Side-chain changes in a minibinder against a DUF306 protein

The starting design was a 92-residue minibinder whose β-sheet lay against the strands and a neighboring loop of its target, a DUF306 domain-containing protein from Sphingomonadaceae.

Target sequence: MVRVGDRPAASGLIGPQFKVEDINQTGLIDRSNVTVQFSQDGRVSGSAGCNRFTGDYSIEGQSLRIGPLAVTRRACVPTLGNQETRFLAILQDVTSWSVNSNGSVLFRADDGRYLAAIR

Starting binder: VPARIFLVIEGVPAAVARARVAQYAARFGARNVTALPDDATGRYDIFVRADDDFDPATILRLEYPEDAPDEDYVAVEVFRPGGDREVFRIRR

Predicted structure:
């Protein structure tokens, strides 16, 4: 039975990676690969474009905390590097998540910055 | 929540990545090891979460013998409590 209105807790985010499609209304550079994945064992990981990252996360209902992120240090053309920096800064500051009516997921910081992503 | 360190090993060749992940998982616990592909090169970046008193030279001694041929290098990066980081570079 599919229950309408069930609140997706940790299981709602855990699983296959999300592909980020918007960084705070700026969109993404074409073909830049920005992803985030939440594993059952408490790890968050993915690609910030040029570099890969991992860290710990904790989740309670719609609240989401991301711990310090370890990030590789590959050199990046300036435009991709700027996007990567903005993505990681917002990801590090996320405090909540929600599902939009179109099925995408929003990750939000308290100051209104957000990331939008799909599976 | 106690701070942890992350060891970042970039650019591990695909041919050896599985064995290296298994070695790190045996030492640190599988939940503390993350391997992510770099699609551009076909290599892997491996992240190891360790206790903050772990000596990073232990990984260097196990994986990169002092007299190994100098063909490539890998960076082992340590992220410490408070956001400080330290980079060790090793040649293979």

All structures and effects on binding described here came from computation, not experiment.

At the center, binder Phe47 rested on target Arg52, Phe53, Thr54, Ala70 and Thr72, with binder Phe6, Val8 and Leu36 packed around that patch. Binder Asp38, Asp45 and Arg49 formed salt bridges, and binder Glu77 and Val87 lay against target Arg73. Each mutant was made from, and compared with, the best design so far, called the template. Below, residues belong to the binder unless assigned to the target.

1. Arg31Ile, in a loop, made predicted affinity fall sharply. Arg31 had formed a backbone hydrogen bond with target Arg43, whereas the mutant could not be placed reliably on the target. A β-branched, nonpolar residue may have disfavored the loop shape behind that bond.

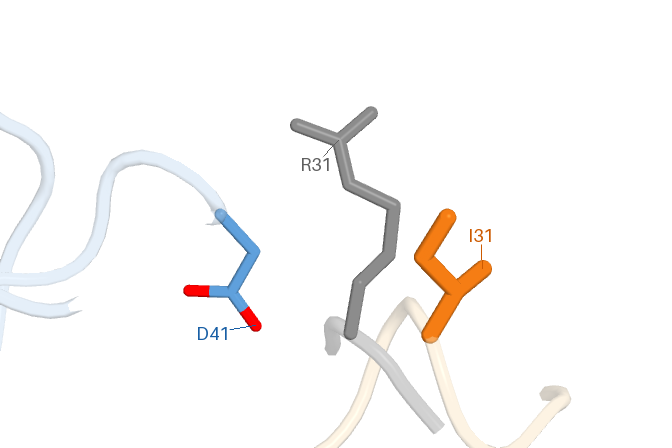
Arg31Ile overlaid on the earlier pose, with the old side chain gray, the new one orange and target Asp41 blue. In every panel, a dashed line is a polar contact in that particular model; only those that persist from model to model count as bonds in the text.

2. Val87Trp, in strand 5, was predicted to improve binding, and this mutant became the template. Tryptophan lay against target Arg73 as valine had, while Glu77 gained a salt bridge to that arginine. The broad indole ring may have held the arginine in a position suited to pairing.

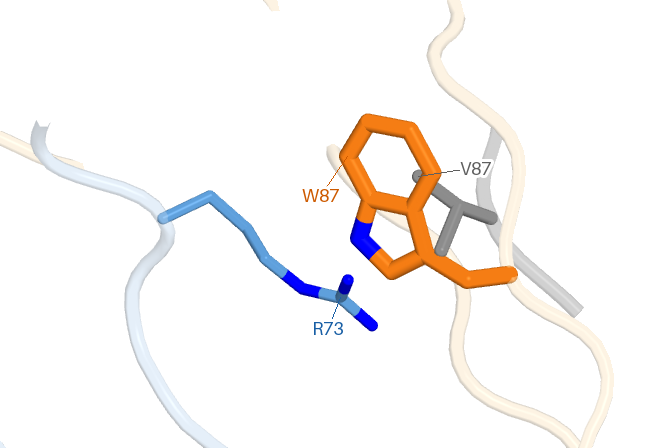
Val87Trp beside target Arg73, with the old binder overlaid on the new pose.

3. With Glu77Ala, in strand 4, predicted affinity fell. Glutamate had touched target Ala70 and paired with target Arg73, but alanine made no lasting contact, and Phe79 lost its packing against target Pro68. Removing the salt bridge was a likely cause.

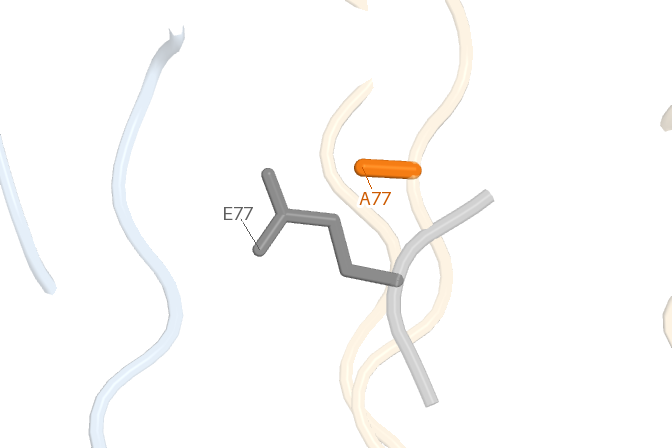
Glu77Ala, with the old binder overlaid on the new pose.

4. Glu77Arg reversed the charge at the same site and was predicted to diminish binding. In place of glutamate's packing and salt bridge, arginine only grazed target Val71, a residue that Phe47 no longer touched. A long side chain apparently could not substitute for a negative charge near target Arg73.

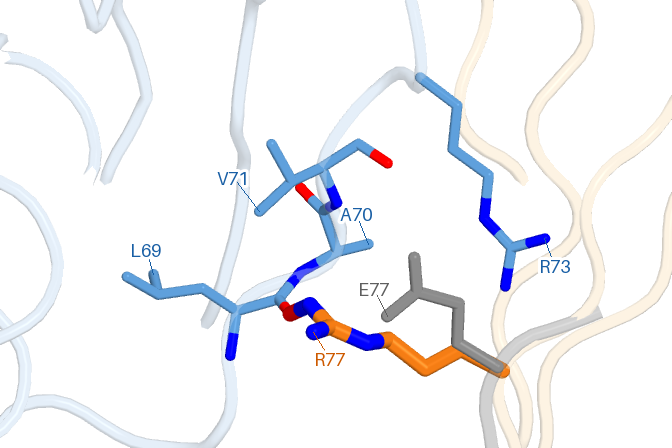
Glu77Arg with target Leu69, Ala70, Val71 and Arg73.

5. The loop change Tyr73Trp lowered predicted affinity. Neither the old ring nor the new one made steady contact with the target, so the contacts did not explain the loss.

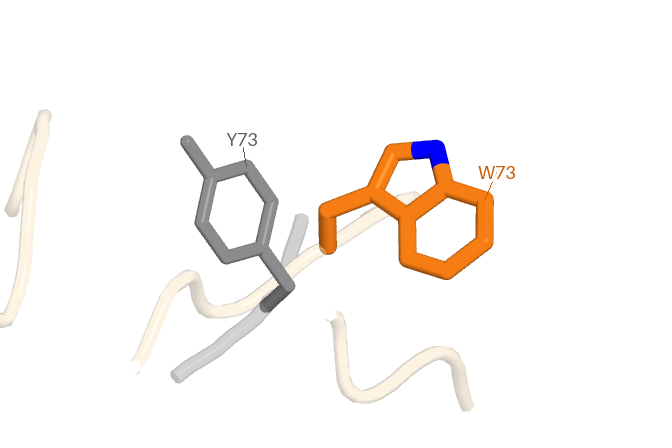
The binder's Tyr73Trp change in close-up.

6. Phe47Leu, in strand 3, was predicted to impair binding severely. The ring had spanned target Arg52, Phe53 and Thr54 on a strand and target Ala70, Val71 and Thr72 on the loop. With leucine, no dependable binding arrangement emerged, suggesting that a smaller, branched side chain covered this surface poorly.

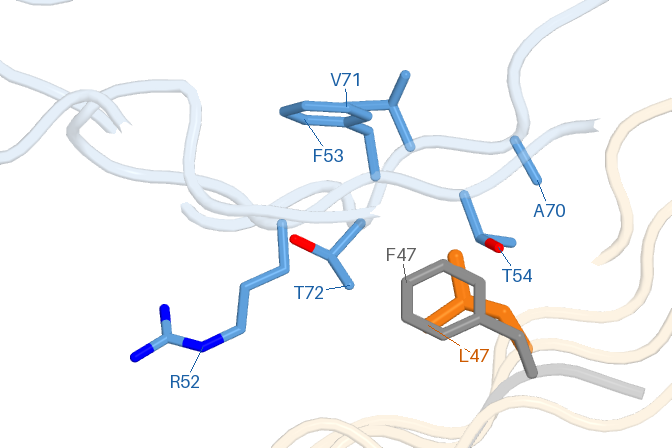
Phe47Leu among target Arg52 to Thr54 and Ala70 to Thr72.

7. Phe47Tyr added a hydroxyl to the same ring, and predicted affinity fell steeply. The central packing gave way to an uncertain placement of the binder. Aromatic character alone was therefore insufficient, perhaps because the hydroxyl was crowded or buried without a partner.

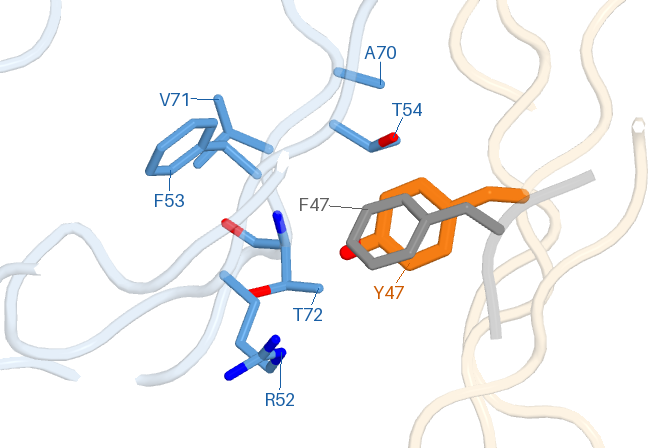
Phe47Tyr among target Arg52 to Thr54 and Ala70 to Thr72.

8. Ala30Phe, in a loop, was predicted to diminish binding greatly. Alanine had only brushed target Arg43, and the mutant had no convincing position on the target. The bulky ring may have distorted the loop, although so faint an original contact offered little evidence.

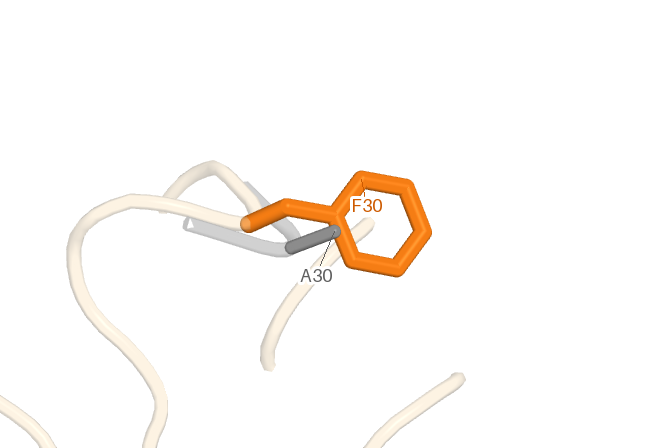
The binder's Ala30Phe change in close-up.

9. Arg49Lys, in strand 3, left predicted affinity about the same, and the template kept arginine. Lysine preserved the salt bridge to target Asp56, suggesting that either positive side chain could serve. Elsewhere, Phe6 lost contact with target Thr54, and Arg85 no longer sat near the like charge of target Arg73.

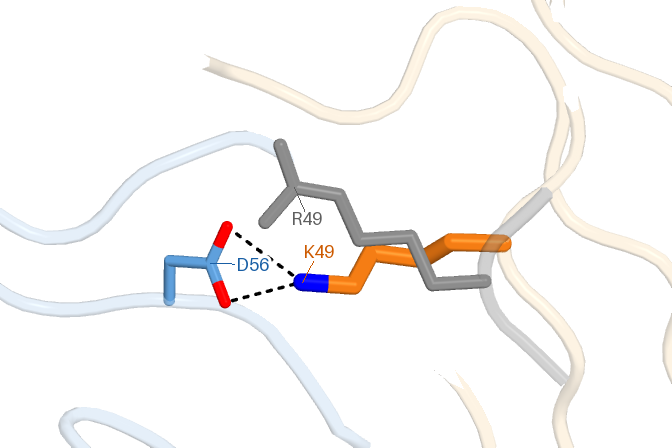
Arg49Lys opposite target Asp56.

10. Asp39Asn, in a loop, was predicted to impair binding. Aspartate had lightly touched target Asn33 and Arg52, and asparagine retained only the faint contact with the arginine. These contacts explained little, though the negative charge may have offered longer-range attraction to this arginine-rich surface.

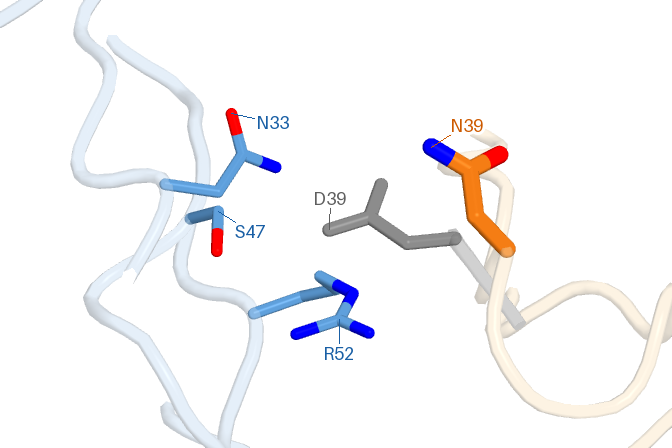
Asp39Asn with target Asn33, Ser47 and Arg52.

11. Glu10Phe, in strand 1, brought a large fall in predicted affinity. Glutamate had rested against target Thr72 and hydrogen-bonded to the backbone of target Arg73. A phenyl ring cannot make that bond, which may be why the mutant could not be positioned with confidence.

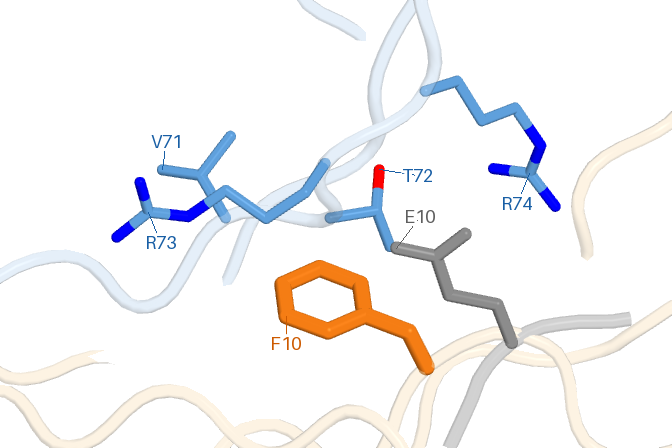
Glu10Phe overlaid on the earlier pose, with target Val71 to Arg74.

12. Arg4Ile, in strand 1, was predicted to boost binding greatly, and it joined Trp87 in the template. Arginine had scarcely reached target Asp56, whereas isoleucine settled against target Pro68. Arg49 also gained packing against target Asp56. Isoleucine suits β-strands and complements proline's nonpolar ring, and either property may have contributed.

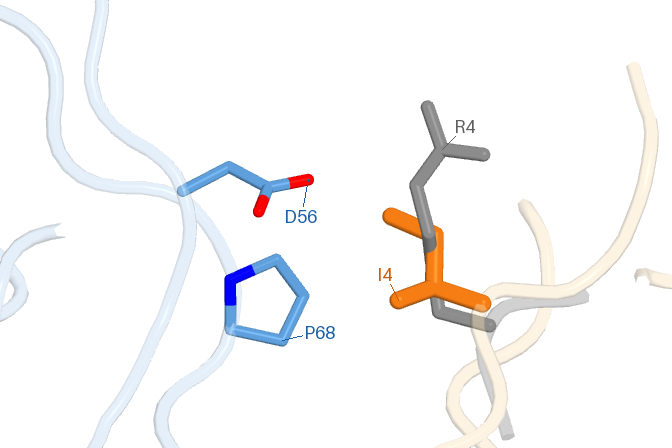
Arg4Ile with target Asp56 and Pro68.

13. Phe47Leu, now made alongside Ile4, again caused predicted affinity to fall sharply. Leucine reached target Thr54, Ala70, Val71 and Thr72 but lost the ring's contacts with target Arg52 and Phe53. Among other shifts, Phe6 exchanged target Thr54 for target Pro68 and Leu69, and Leu36 left target Ser45. The rearrangement apparently could not make up for poorer coverage of the target strand.

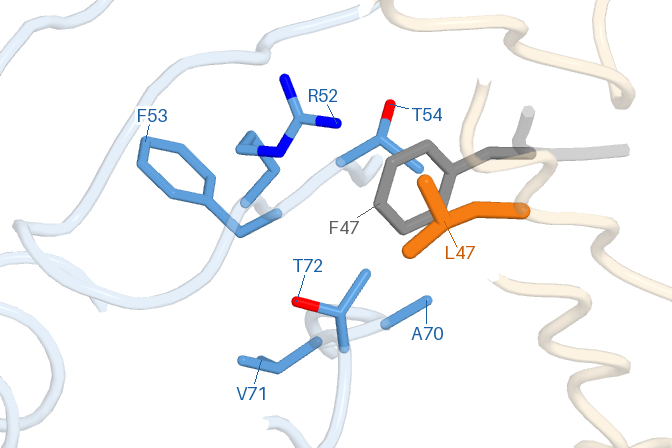
Phe47Leu with target Arg52 to Thr54 and Ala70 to Thr72.

14. Phe47Arg was predicted to impair binding severely. Where phenylalanine had bridged the target's strand and loop, arginine yielded no reliable complex. A flexible, positive side chain probably fitted badly in a packed site beside target Arg52.

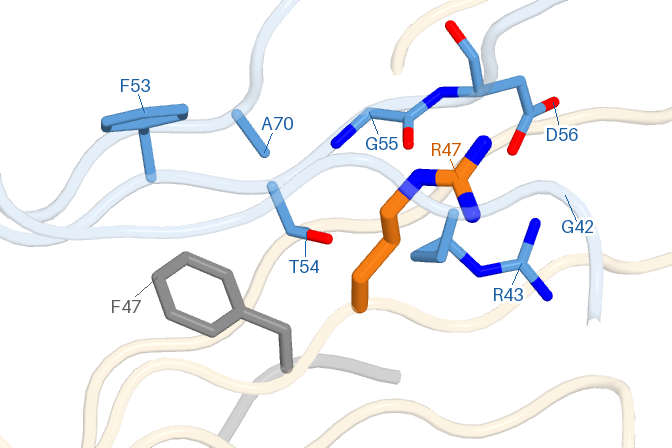
Phe47Arg overlaid on the earlier pose, with target residues including Arg43, Phe53, Thr54, Asp56 and Ala70.

15. After Leu36Val, in strand 2, predicted affinity was essentially unchanged, so leucine stayed. Valine still lay against target Arg52 and touched target Gly46 instead of target Ser45. One small contact seemed to compensate for the other.

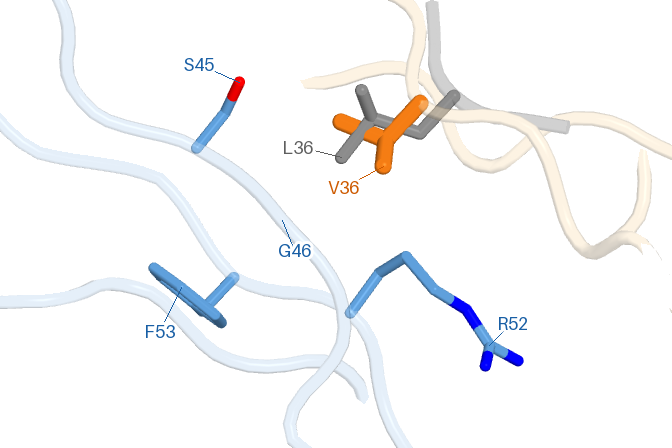
Leu36Val with target Ser45, Gly46, Arg52 and Phe53.

16. Asn32Arg, in a loop, made little difference to predicted binding and was not retained. Asparagine's hydrogen bond to target Arg43 was replaced by a glancing contact, while Arg49 and Phe79 lost packing against target Asp56 and Ala70, respectively. These interactions appeared dispensable in this mutant.

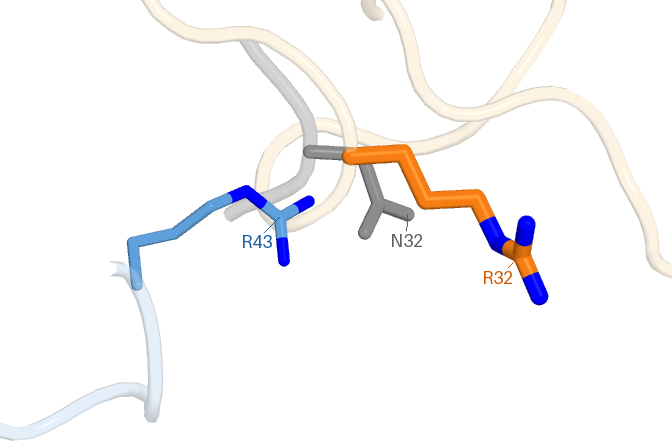
Asn32Arg beside target Arg43.

17. With Asp38Tyr, in strand 2, predicted affinity held roughly level, and the template was unchanged. Aspartate had packed and formed a salt bridge with target Arg52. Tyr38 instead made a backbone hydrogen bond with that residue, and it both leaned on and hydrogen-bonded to target Arg74. The new interactions plausibly offset the lost charge pair.

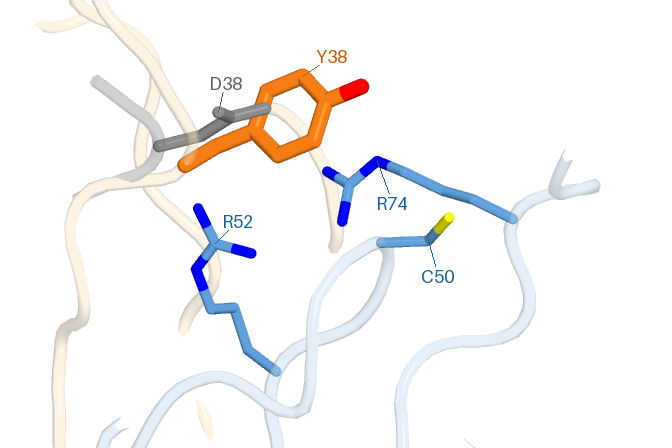
Asp38Tyr with target Cys50, Arg52 and Arg74.

18. Glu77Asn, in strand 4, was predicted to diminish binding. Asparagine kept glutamate's hydrogen bond to the backbone of target Val71, but lost contact with target Ala70 and offered target Arg73 a hydrogen bond in place of a salt bridge. Contacts also shifted elsewhere, yet the alanine, arginine and asparagine mutants all pointed to a preference for glutamate's charge and reach.

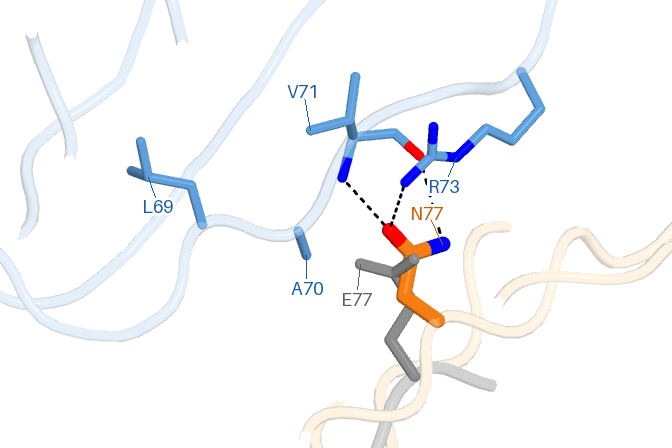
Glu77Asn with target Leu69, Ala70, Val71 and Arg73.

The best design was mutant 12, which carried Val87Trp and Arg4Ile. Its interface was modelled with confidence, and its predicted affinity was far above that of the starting design.

Final binder: VPAIIFLVIEGVPAAVARARVAQYAARFGARNVTALPDDATGRYDIFVRADDDFDPATILRLEYPEDAPDEDYVAVEVFRPGGDREWFRIRR

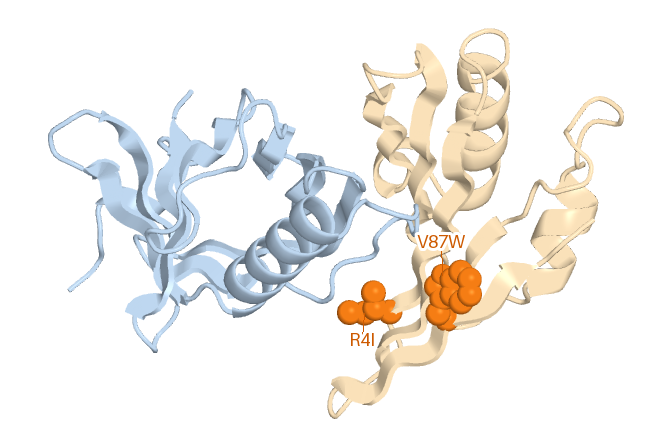
The final complex, with the target pale blue, the binder pale orange and the side chains of binder Ile4 and Trp87 as orange spheres.

For this target, the predictions favored a sheet centered on Phe47, whose ring covered both the target's Arg52 to Thr54 strand and the adjacent loop. Along that loop they favored nonpolar Ile4 against target Pro68, with negatively charged Glu77 and aromatic Trp87 both meeting target Arg73. They also favored keeping Glu10, which accepted a hydrogen bond from the target backbone, and Arg31 beside target Arg43. Phe6, Val8, Asp45 and Phe79 contributed contacts, but their preferences went untested.

Other sites allowed a choice: arginine or lysine at position 49 opposite target Asp56, leucine or valine at 36, aspartate or tyrosine at 38, and asparagine or arginine at 32. The predictions argued against a smaller, hydroxylated or charged replacement for Phe47, against removing the acids at 10, 39 and 77, and against the binder loop changes Ala30Phe, Arg31Ile and Tyr73Trp.